# Shaping a nanobody against CheW

Our target is CheW from Methylophaga sp., an adaptor that couples bacterial chemoreceptors to their signalling kinase. The site we are looking at is made mostly of β-strands, with a little helix and loop, and it mixes hydrophobic side chains with polar ones.

Here is the target: MSDLKQIADHENALDLYFNDMFAEPMHDIVTSQAKHVTKDDHSTAFQALLIDINGLQLAIRTEEVKAILPWPETSLEQTPDTAHNELVMGLYNYASQQLKVINTANIVLPLEHRHNLATPSFLIIIGQGNFALSCHKINTVINLLPEDIRWRKNMTSRPWLAGIAMKKNCSIVSLDGLVNLLSPINLA

And here is the starting nanobody, 124 residues long: QVQLQESGGGLVQAGGSLRLSCAASEHNDPIFIAGWFRQAPGKEREFVAAISTVNGSTYYADSVKGRFTISRDNAKRTQYLQMSSLKPEDTAVYYCAAQQYDTGRLPPEEYDYWGQGTQVTVSS

Predicted starting complex, target first:
Amino acid sequence: MSDLKQIADHENALDLYFNDMFAEPMHDIVTSQAKHVTKDDHSTAFQALLIDINGLQLAIRTEEVKAILPWPETSLEQTPDTAHNELVMGLYNYASQQLKVINTANIVLPLEHRHNLATPSFLIIIGQGNFALSCHKINTVINLLPEDIRWRKNMTSRPWLAGIAMKKNCSIVSLDGLVNLLSPINLA
Amino acid sequence: QVQLQESGGGLVQAGGSLRLSCAASEHNDPIFIAGWFRQAPGKEREFVAAISTVNGSTYYADSVKGRFTISRDNAKRTQYLQMSSLKPEDTAVYYCAAQQYDTGRLPPEEYDYWGQGTQVTVSS
Repeated sequence: MSDLKQIADHENALDLYFNDMFAEPMHDIVTSQAKHVTKDDHSTAFQALLIDINGLQLAIRTEEVKAILPWPETSLEQTPDTAHNELVMGLYNYASQQLKVINTANIVLPLEHRHNLATPSFLIIIGQGNFALSCHKINTVINLLPEDIRWRKNMTSRPWLAGIAMKKNCSIVSLDGLVNLLSPINLA
Repeated sequence: QVQLQESGGGLVQAGGSLRLSCAASEHNDPIFIAGWFRQAPGKEREFVAAISTVNGSTYYADSVKGRFTISRDNAKRTQYLQMSSLKPEDTAVYYCAAQQYDTGRLPPEEYDYWGQGTQVTVSS
């Protein structure tokens, strides 16, 4: 190996982060299977939309995607609640209701990759149309087989991360976990 | 910039079938809605069919439901319109179109890219 392998590479740094997401803390080794049973249907293949957050690929079930909109040309609306919440970028009006726009990068990226990001290119309306994800790039729709996913058992540290599909180099998003992450911060 | 090219148009007798194809150039911009429109002489361009590239949902104008089928091969970036039970009223220039977003809206102003059109003529 040459000395040049120490030259910083943003892609390599994100690869290391991706692999570290797979590791779980040693606590909670003794588990009750019944206590952590309500994951999404883990036995059935499903389709997912691959999105990219500054080099990190996320997979969102296509059935959870309601719309894919351009990033607004004007600033998102702010309230005192959203201004104090770094996980929310602001509010967006969609289908006669006001949606919280999730700061996806601030949730899923390592801290050193969260600053000075370009403006997102897309709003992805998710769930029952009551939240929006910010993202920079949308890739493609893939089929995910349950045997190719390593599902997380304990999601306390990263509740948005349901599992990892190593062959597809993507992290499976738990929509419920993502939304619940917002609840302690005065979810309206 | 996405370039769309139709093929498969031509002359067909009433009751016949025809399959239109539309290939998209290689592009960096995503396409989330693939669609077909048509325009008869002296009439406004009208919606025919659309398909979501994300979840495969299809949409049809009432005038073609049950006779036309839209499909998409995402790997080939190609959409198809299978036309059956053709009527003289189906005579028009057919345009493929695409949206780079999925807003849930289907009128022509929501489409960002358009093909050159291909003539379909249904003789009685």

Numbering runs sequentially along each chain, without an antibody scheme. Nothing here is measured: the structures and the outcomes all come from computation.

At the start, the binder's CDR1 rests P30 against target F122, and F32 against target I68 and I138. In CDR2, V54 meets target T62. In CDR3, Y101 lies against target L69, P70 and F122, T103 touches L69, and D102 both leans on I68 and makes a backbone-to-backbone hydrogen bond with it. Every mutation is in the binder, and each design is built on, and compared with, the best so far, which we call the incumbent.

## Design 1

We begin with N55→R/P107→S/E110→R, which is predicted to bind better. In CDR2, N55 has no stable partner, whereas arginine lies along target V65 and K66 and hydrogen-bonds to the K66 backbone. Its long stem and polar tip suit that double job. The CDR3 positions make no lasting contact before or after, so R55 is the likeliest contributor, although it is not isolated. All three mutations carry forward.

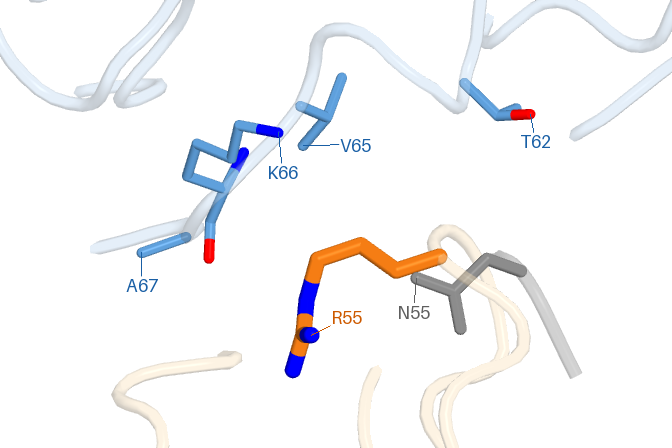
N55→R beside target V65 and K66, with the old side chain gray, the new one orange and the target's residues blue. Only one of the repeated predictions is pictured each time, with dashes for its possible hydrogen bonds; the text goes by what most predictions agree on, which may be fewer bonds.

## Design 2

With R55→H/R110→E, the modelled interface deteriorates. Histidine hydrogen-bonds to the backbone of target V65, but gives up arginine's packing against V65 and K66 and its bond to K66. Binder V54 also loses target L49. Position 110 stays off the interface, so histidine's shorter reach is a plausible cause. We keep design 1.

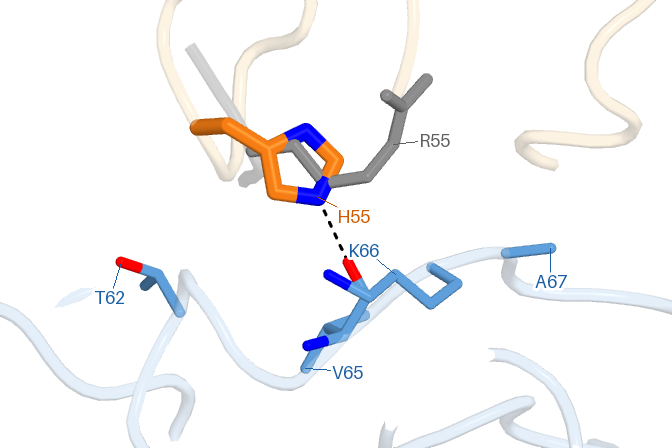
R55→H beside target T62, V65 and K66.

## Design 3

F32→D/V54→L/T103→A comes out far behind in the prediction. The variant cannot be placed reliably, so we reason from the incumbent. There, F32 covers target I68 and I138, V54 nestles among target L49, T62, V65 and V141, and T103 meets target L69. A charged aspartate beside isoleucines is probably costly, though the other mutations may contribute.

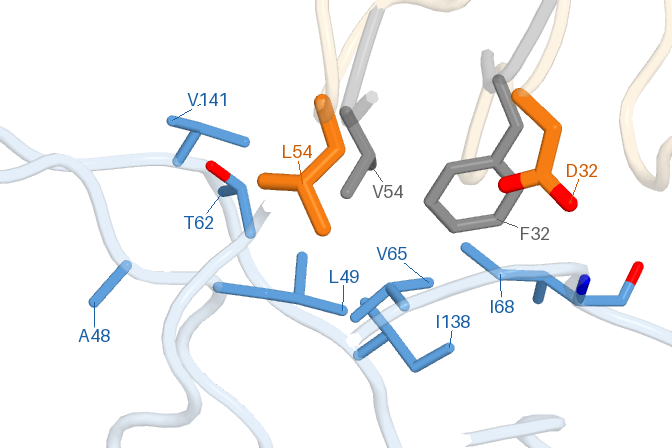
V54→L and F32→D, laid onto the earlier pose, with target L49, V65, I68 and I138.

## Design 4

Next is P30→V/F32→I/D102→N, a much poorer predicted binder with no trustworthy docking position. In the incumbent, P30 only grazes target F122, while F32 and D102 both engage target I68. Isoleucine is still hydrophobic and asparagine could keep the backbone bond, so the old contacts do not readily explain so large a loss.

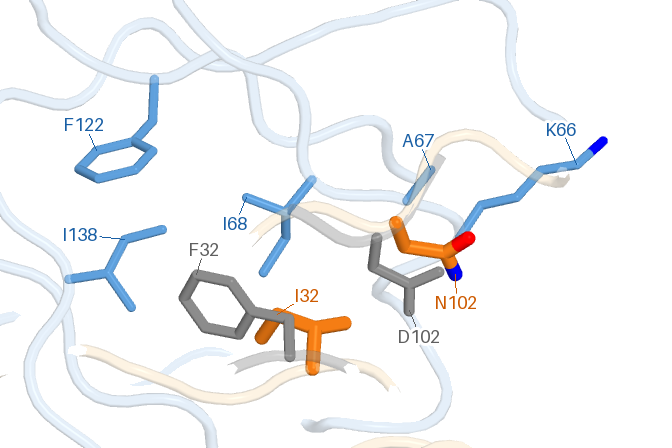
D102→N and F32→I near target I68, F122 and I138.

## Design 5

P30→L/F32→S/R55→N is expected to be a far weaker binder, and its placement is uncertain. Serine offers little to cover target I68 and I138, and asparagine restores the residue that originally failed to engage target V65 and K66. Both CDR1 and CDR2 may therefore lose their hold, with the proline's part unknown.

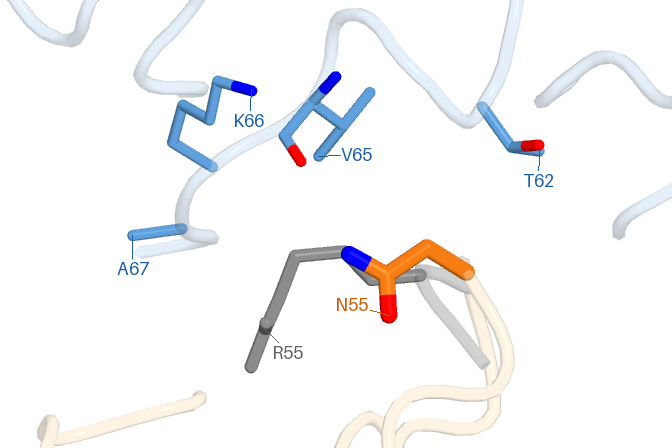
R55→N, superimposed on the earlier pose, beside target V65 and K66.

## Design 6

F32→S/D102→E is predicted to bind much worse. No dependable complex emerges. Both original residues sit against target I68, so a small polar serine and a longer acid may leave that hydrophobic side chain poorly matched. We cannot separate their effects.

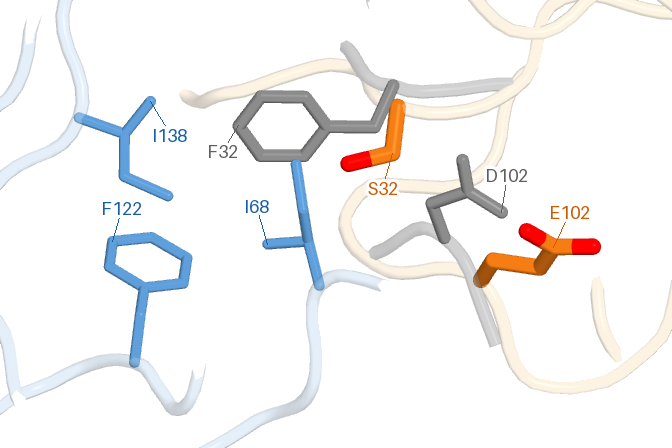
D102→E and F32→S, laid onto the earlier pose, with target I68, F122 and I138.

## Design 7

With P30→G/Y101→L/T103→V, the design falls far behind in the prediction, and its contacts cannot be read reliably. In the incumbent, Y101 spreads its ring across target L69, P70 and F122, with T103 alongside on L69. Leucine is greasy but lacks that flat face, which may matter against proline and phenylalanine. Glycine could also loosen CDR1.

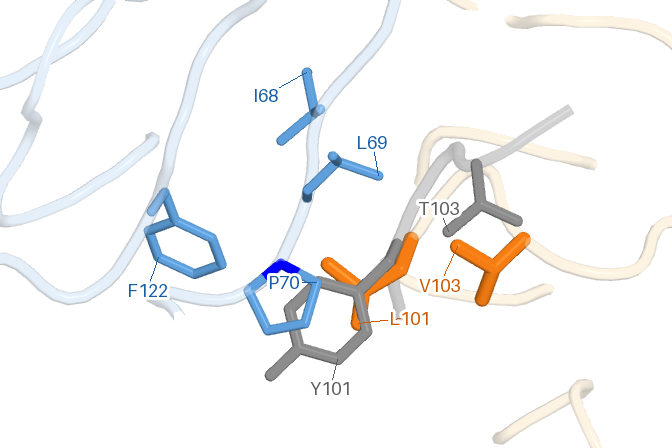
Y101→L and T103→V beside target L69, P70 and F122.

## Design 8

P30→F/R55→P/R110→G gives a far poorer predicted binder, without a credible binding geometry. Proline cannot reproduce arginine's reach to target V65 and K66, and it constrains the CDR2 backbone. Meanwhile, a bulky ring replaces a residue that only brushes target F122. Either could be responsible, as could added flexibility in CDR3.

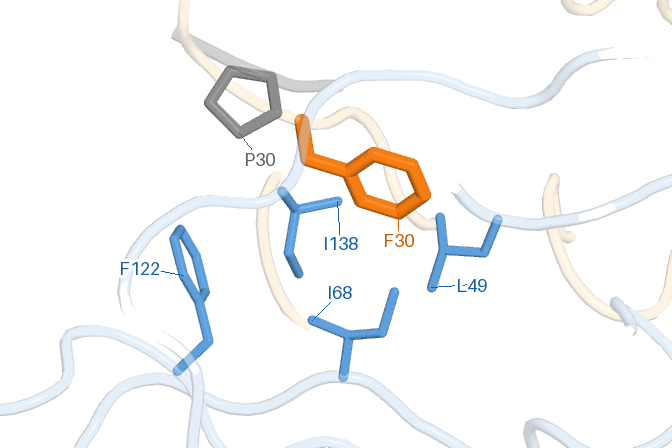
P30→F with target L49, I68, F122 and I138.

## Design 9

V54→I/Y101→S is expected to bind much more weakly. We have no reliable new contacts to inspect. Serine removes the ring that covers target L69, P70 and F122, while isoleucine adds bulk where valine already fits among target L49, T62, V65 and V141. The lost ring is the larger chemical change, but neither is tested alone. Design 1 remains the incumbent.

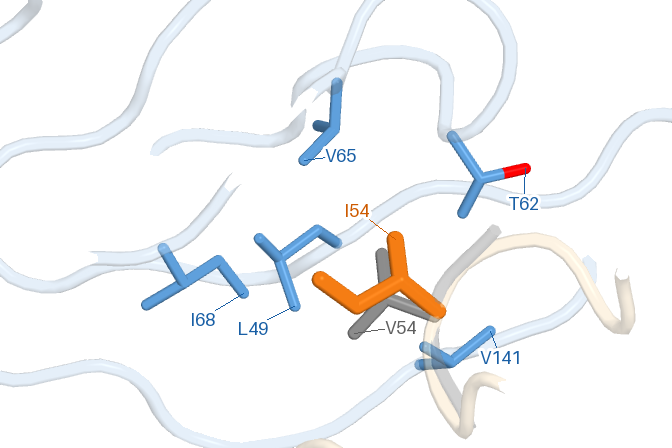
V54→I, superimposed on the earlier pose, among target L49, T62, V65 and V141.

## Design 10

F32→V/R105→D comes out ahead in the prediction. Valine keeps target I68 but lets go of I138, which binder P30 now picks up. Binder D102 stops packing against I68, and position 105 in CDR3 has no persistent partner in either form.

These contacts suggest why valine is tolerated, but they do not explain a gain. The charge reversal might act through loop shape or longer-range electrostatics. Both mutations enter the new incumbent.

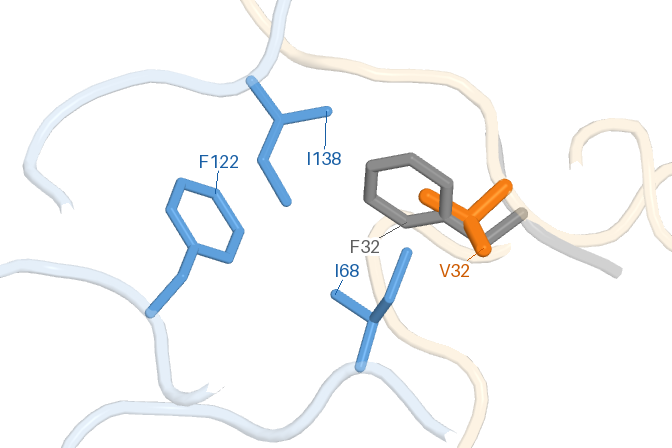
F32→V beside target I68, F122 and I138.

## Design 11

V32→F/R55→H/Q100→H is predicted to bind worse. Phenylalanine regains target I138, and in CDR3, H100 settles against target F122, which glutamine only skims. However, H55 trades arginine's packing along target V65 and K66 for hydrogen bonds to the backbones of T62 and V65. Binder V54 loses V65, and binder P30 loses I138.

As in design 2, histidine comes with thinner CDR2 packing, which suggests that its hydrogen bonds are an inadequate substitute. Design 10 stays.

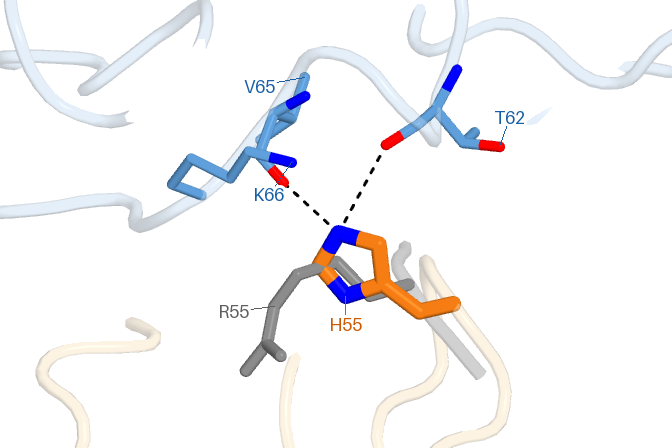
R55→H with target T62, V65 and K66.

## Design 12

V54→I/Y101→G is a much poorer predicted binder, and where it would sit is unclear. Glycine leaves no side chain for target L69, P70 and F122, and may make CDR3 floppier. This echoes design 9, but both carry I54, so crowding near target L49 and V141 remains another explanation.

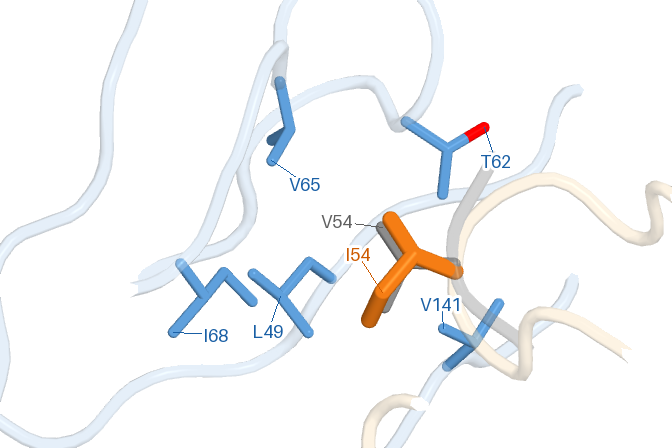
V54→I among target L49, T62, V65 and V141.

## Design 13

With N28→S/V32→F/P108→E, the modelled interface improves. Where valine reaches only target I68, the restored ring spans I68, F122 and I138. Binder V54 gains I68 too, while binder P30 eases away from F122 and I138. In CDR1, S28 drops asparagine's faint touch on target K137, and position 108 in CDR3 stays unengaged.

Broader hydrophobic coverage is a reasonable explanation, though the other mutations may help by reshaping their loops. All three carry forward into the incumbent.

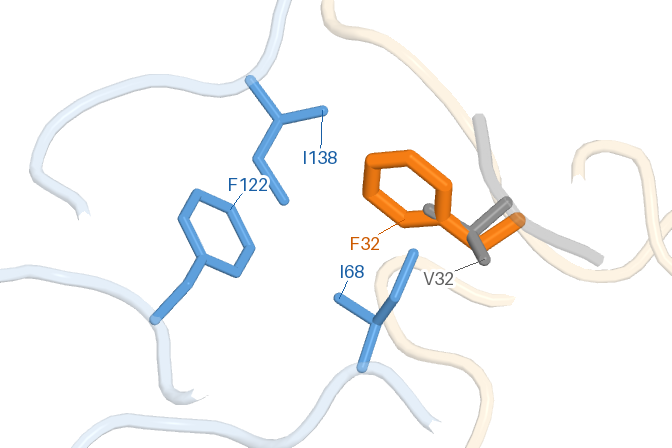
V32→F beside target I68, F122 and I138.

## Design 14

P30→W/V54→T/T103→Y is expected to be a far weaker binder, with no convincing placement. Threonine is about valine's size, but brings a hydroxyl among target L49, V65, I68 and V141. Large rings also replace P30, at the fringe of target I138 and N139, and T103, against target L69. Misplaced polarity and crowding are both plausible.

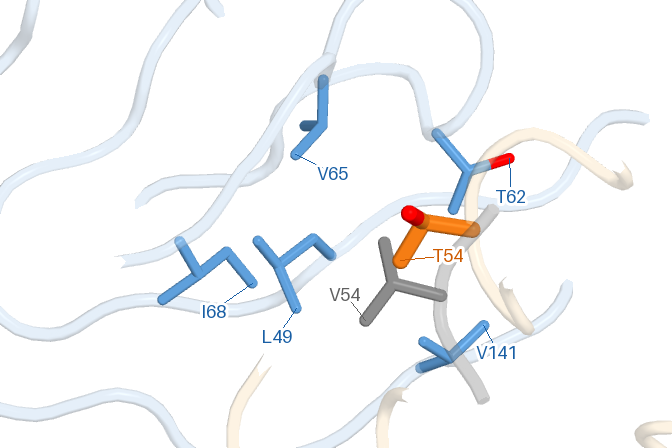
V54→T among target L49, T62, V65, I68 and V141.

## Design 15

With V54→L/Q100→M/D102→S, the modelled interface deteriorates sharply. The binder shifts. Leucine keeps target T62 and I68, adding a backbone hydrogen bond to T62, but loses L49, V65 and V141. M100 loses a glancing contact with target F122, while S102 keeps the backbone bond to I68 and rests against it.

Elsewhere, binder F32 leaves F122, Y101 gains I68, and R55 swaps its packing for a bond to the V65 backbone. Perhaps leucine is too long for valine's niche and displaces the loops, though we cannot single it out.

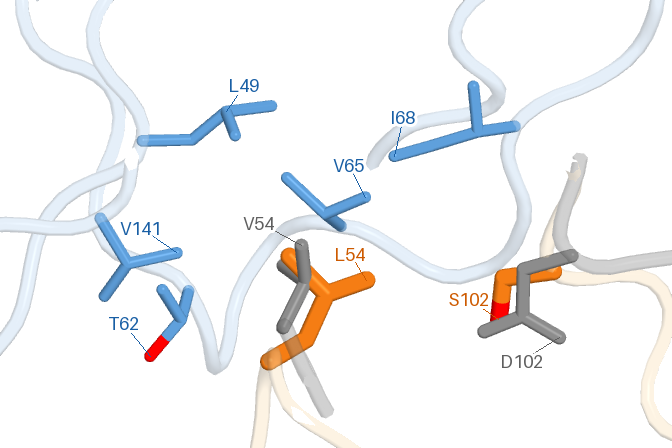
V54→L and D102→S with target L49, T62, V65, I68 and V141.

## Design 16

G56→R/Y101→S/T103→D is predicted to bind far worse. In CDR2, arginine merely grazes target Q47, where glycine has no stable contact. S101 only skims target I68, L69 and P70 and no longer reaches F122. D103 still meets L69, but sets a charge against a hydrophobic side chain. Poorer coverage by CDR3 is the likely cause.

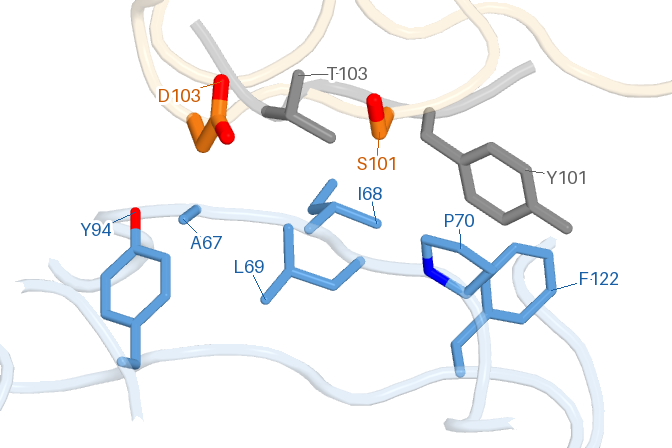
Y101→S and T103→D near target I68, L69, P70 and F122.

## What this target wants

The overall best is design 13, which is predicted to bind far better than the start and has a confidently modelled interface. It carries N28→S/N55→R/R105→D/P107→S/P108→E/E110→R.

Here is its sequence: QVQLQESGGGLVQAGGSLRLSCAASEHSDPIFIAGWFRQAPGKEREFVAAISTVRGSTYYADSVKGRFTISRDNAKRTQYLQMSSLKPEDTAVYYCAAQQYDTGDLSEERYDYWGQGTQVTVSS

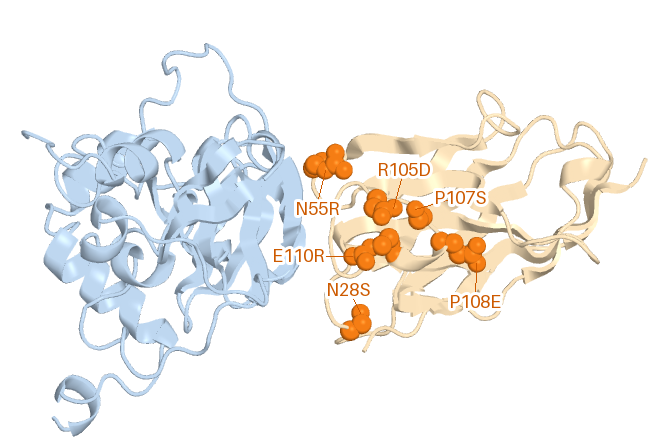
The final complex, with the target pale blue, the binder pale orange and side chains that differ from the start as orange spheres.

Because the mutations always come in groups, our lessons are inferences. In CDR2, the predictions favor a compact valine at 54, among target L49, T62, V65, I68 and V141, and a long arginine at 55, along V65 and K66. The binder's framework N74 adds a contact with V141.

In CDR1, they favor a hydrophobic residue at 32. Valine can serve, while phenylalanine spans target I68, F122 and I138. In CDR3, they favor aromatic Y101 over target L69, P70 and F122, a backbone at 102 positioned to bond with I68, and a modest, uncharged T103 beside L69. The retained mutations other than R55 make no steady contact, so their contribution is unexplained.

The predictions disfavor combinations that strip the ring from 101, put a polar residue at 32, make 54 larger or more polar, or replace R55. Every design that replaces P30, D102 or T103 also falls behind, so those are sensible to keep. Above all, the predictions favor well-fitted cover for this hydrophobic surface, and new hydrogen bonds do not appear to make up for losing it.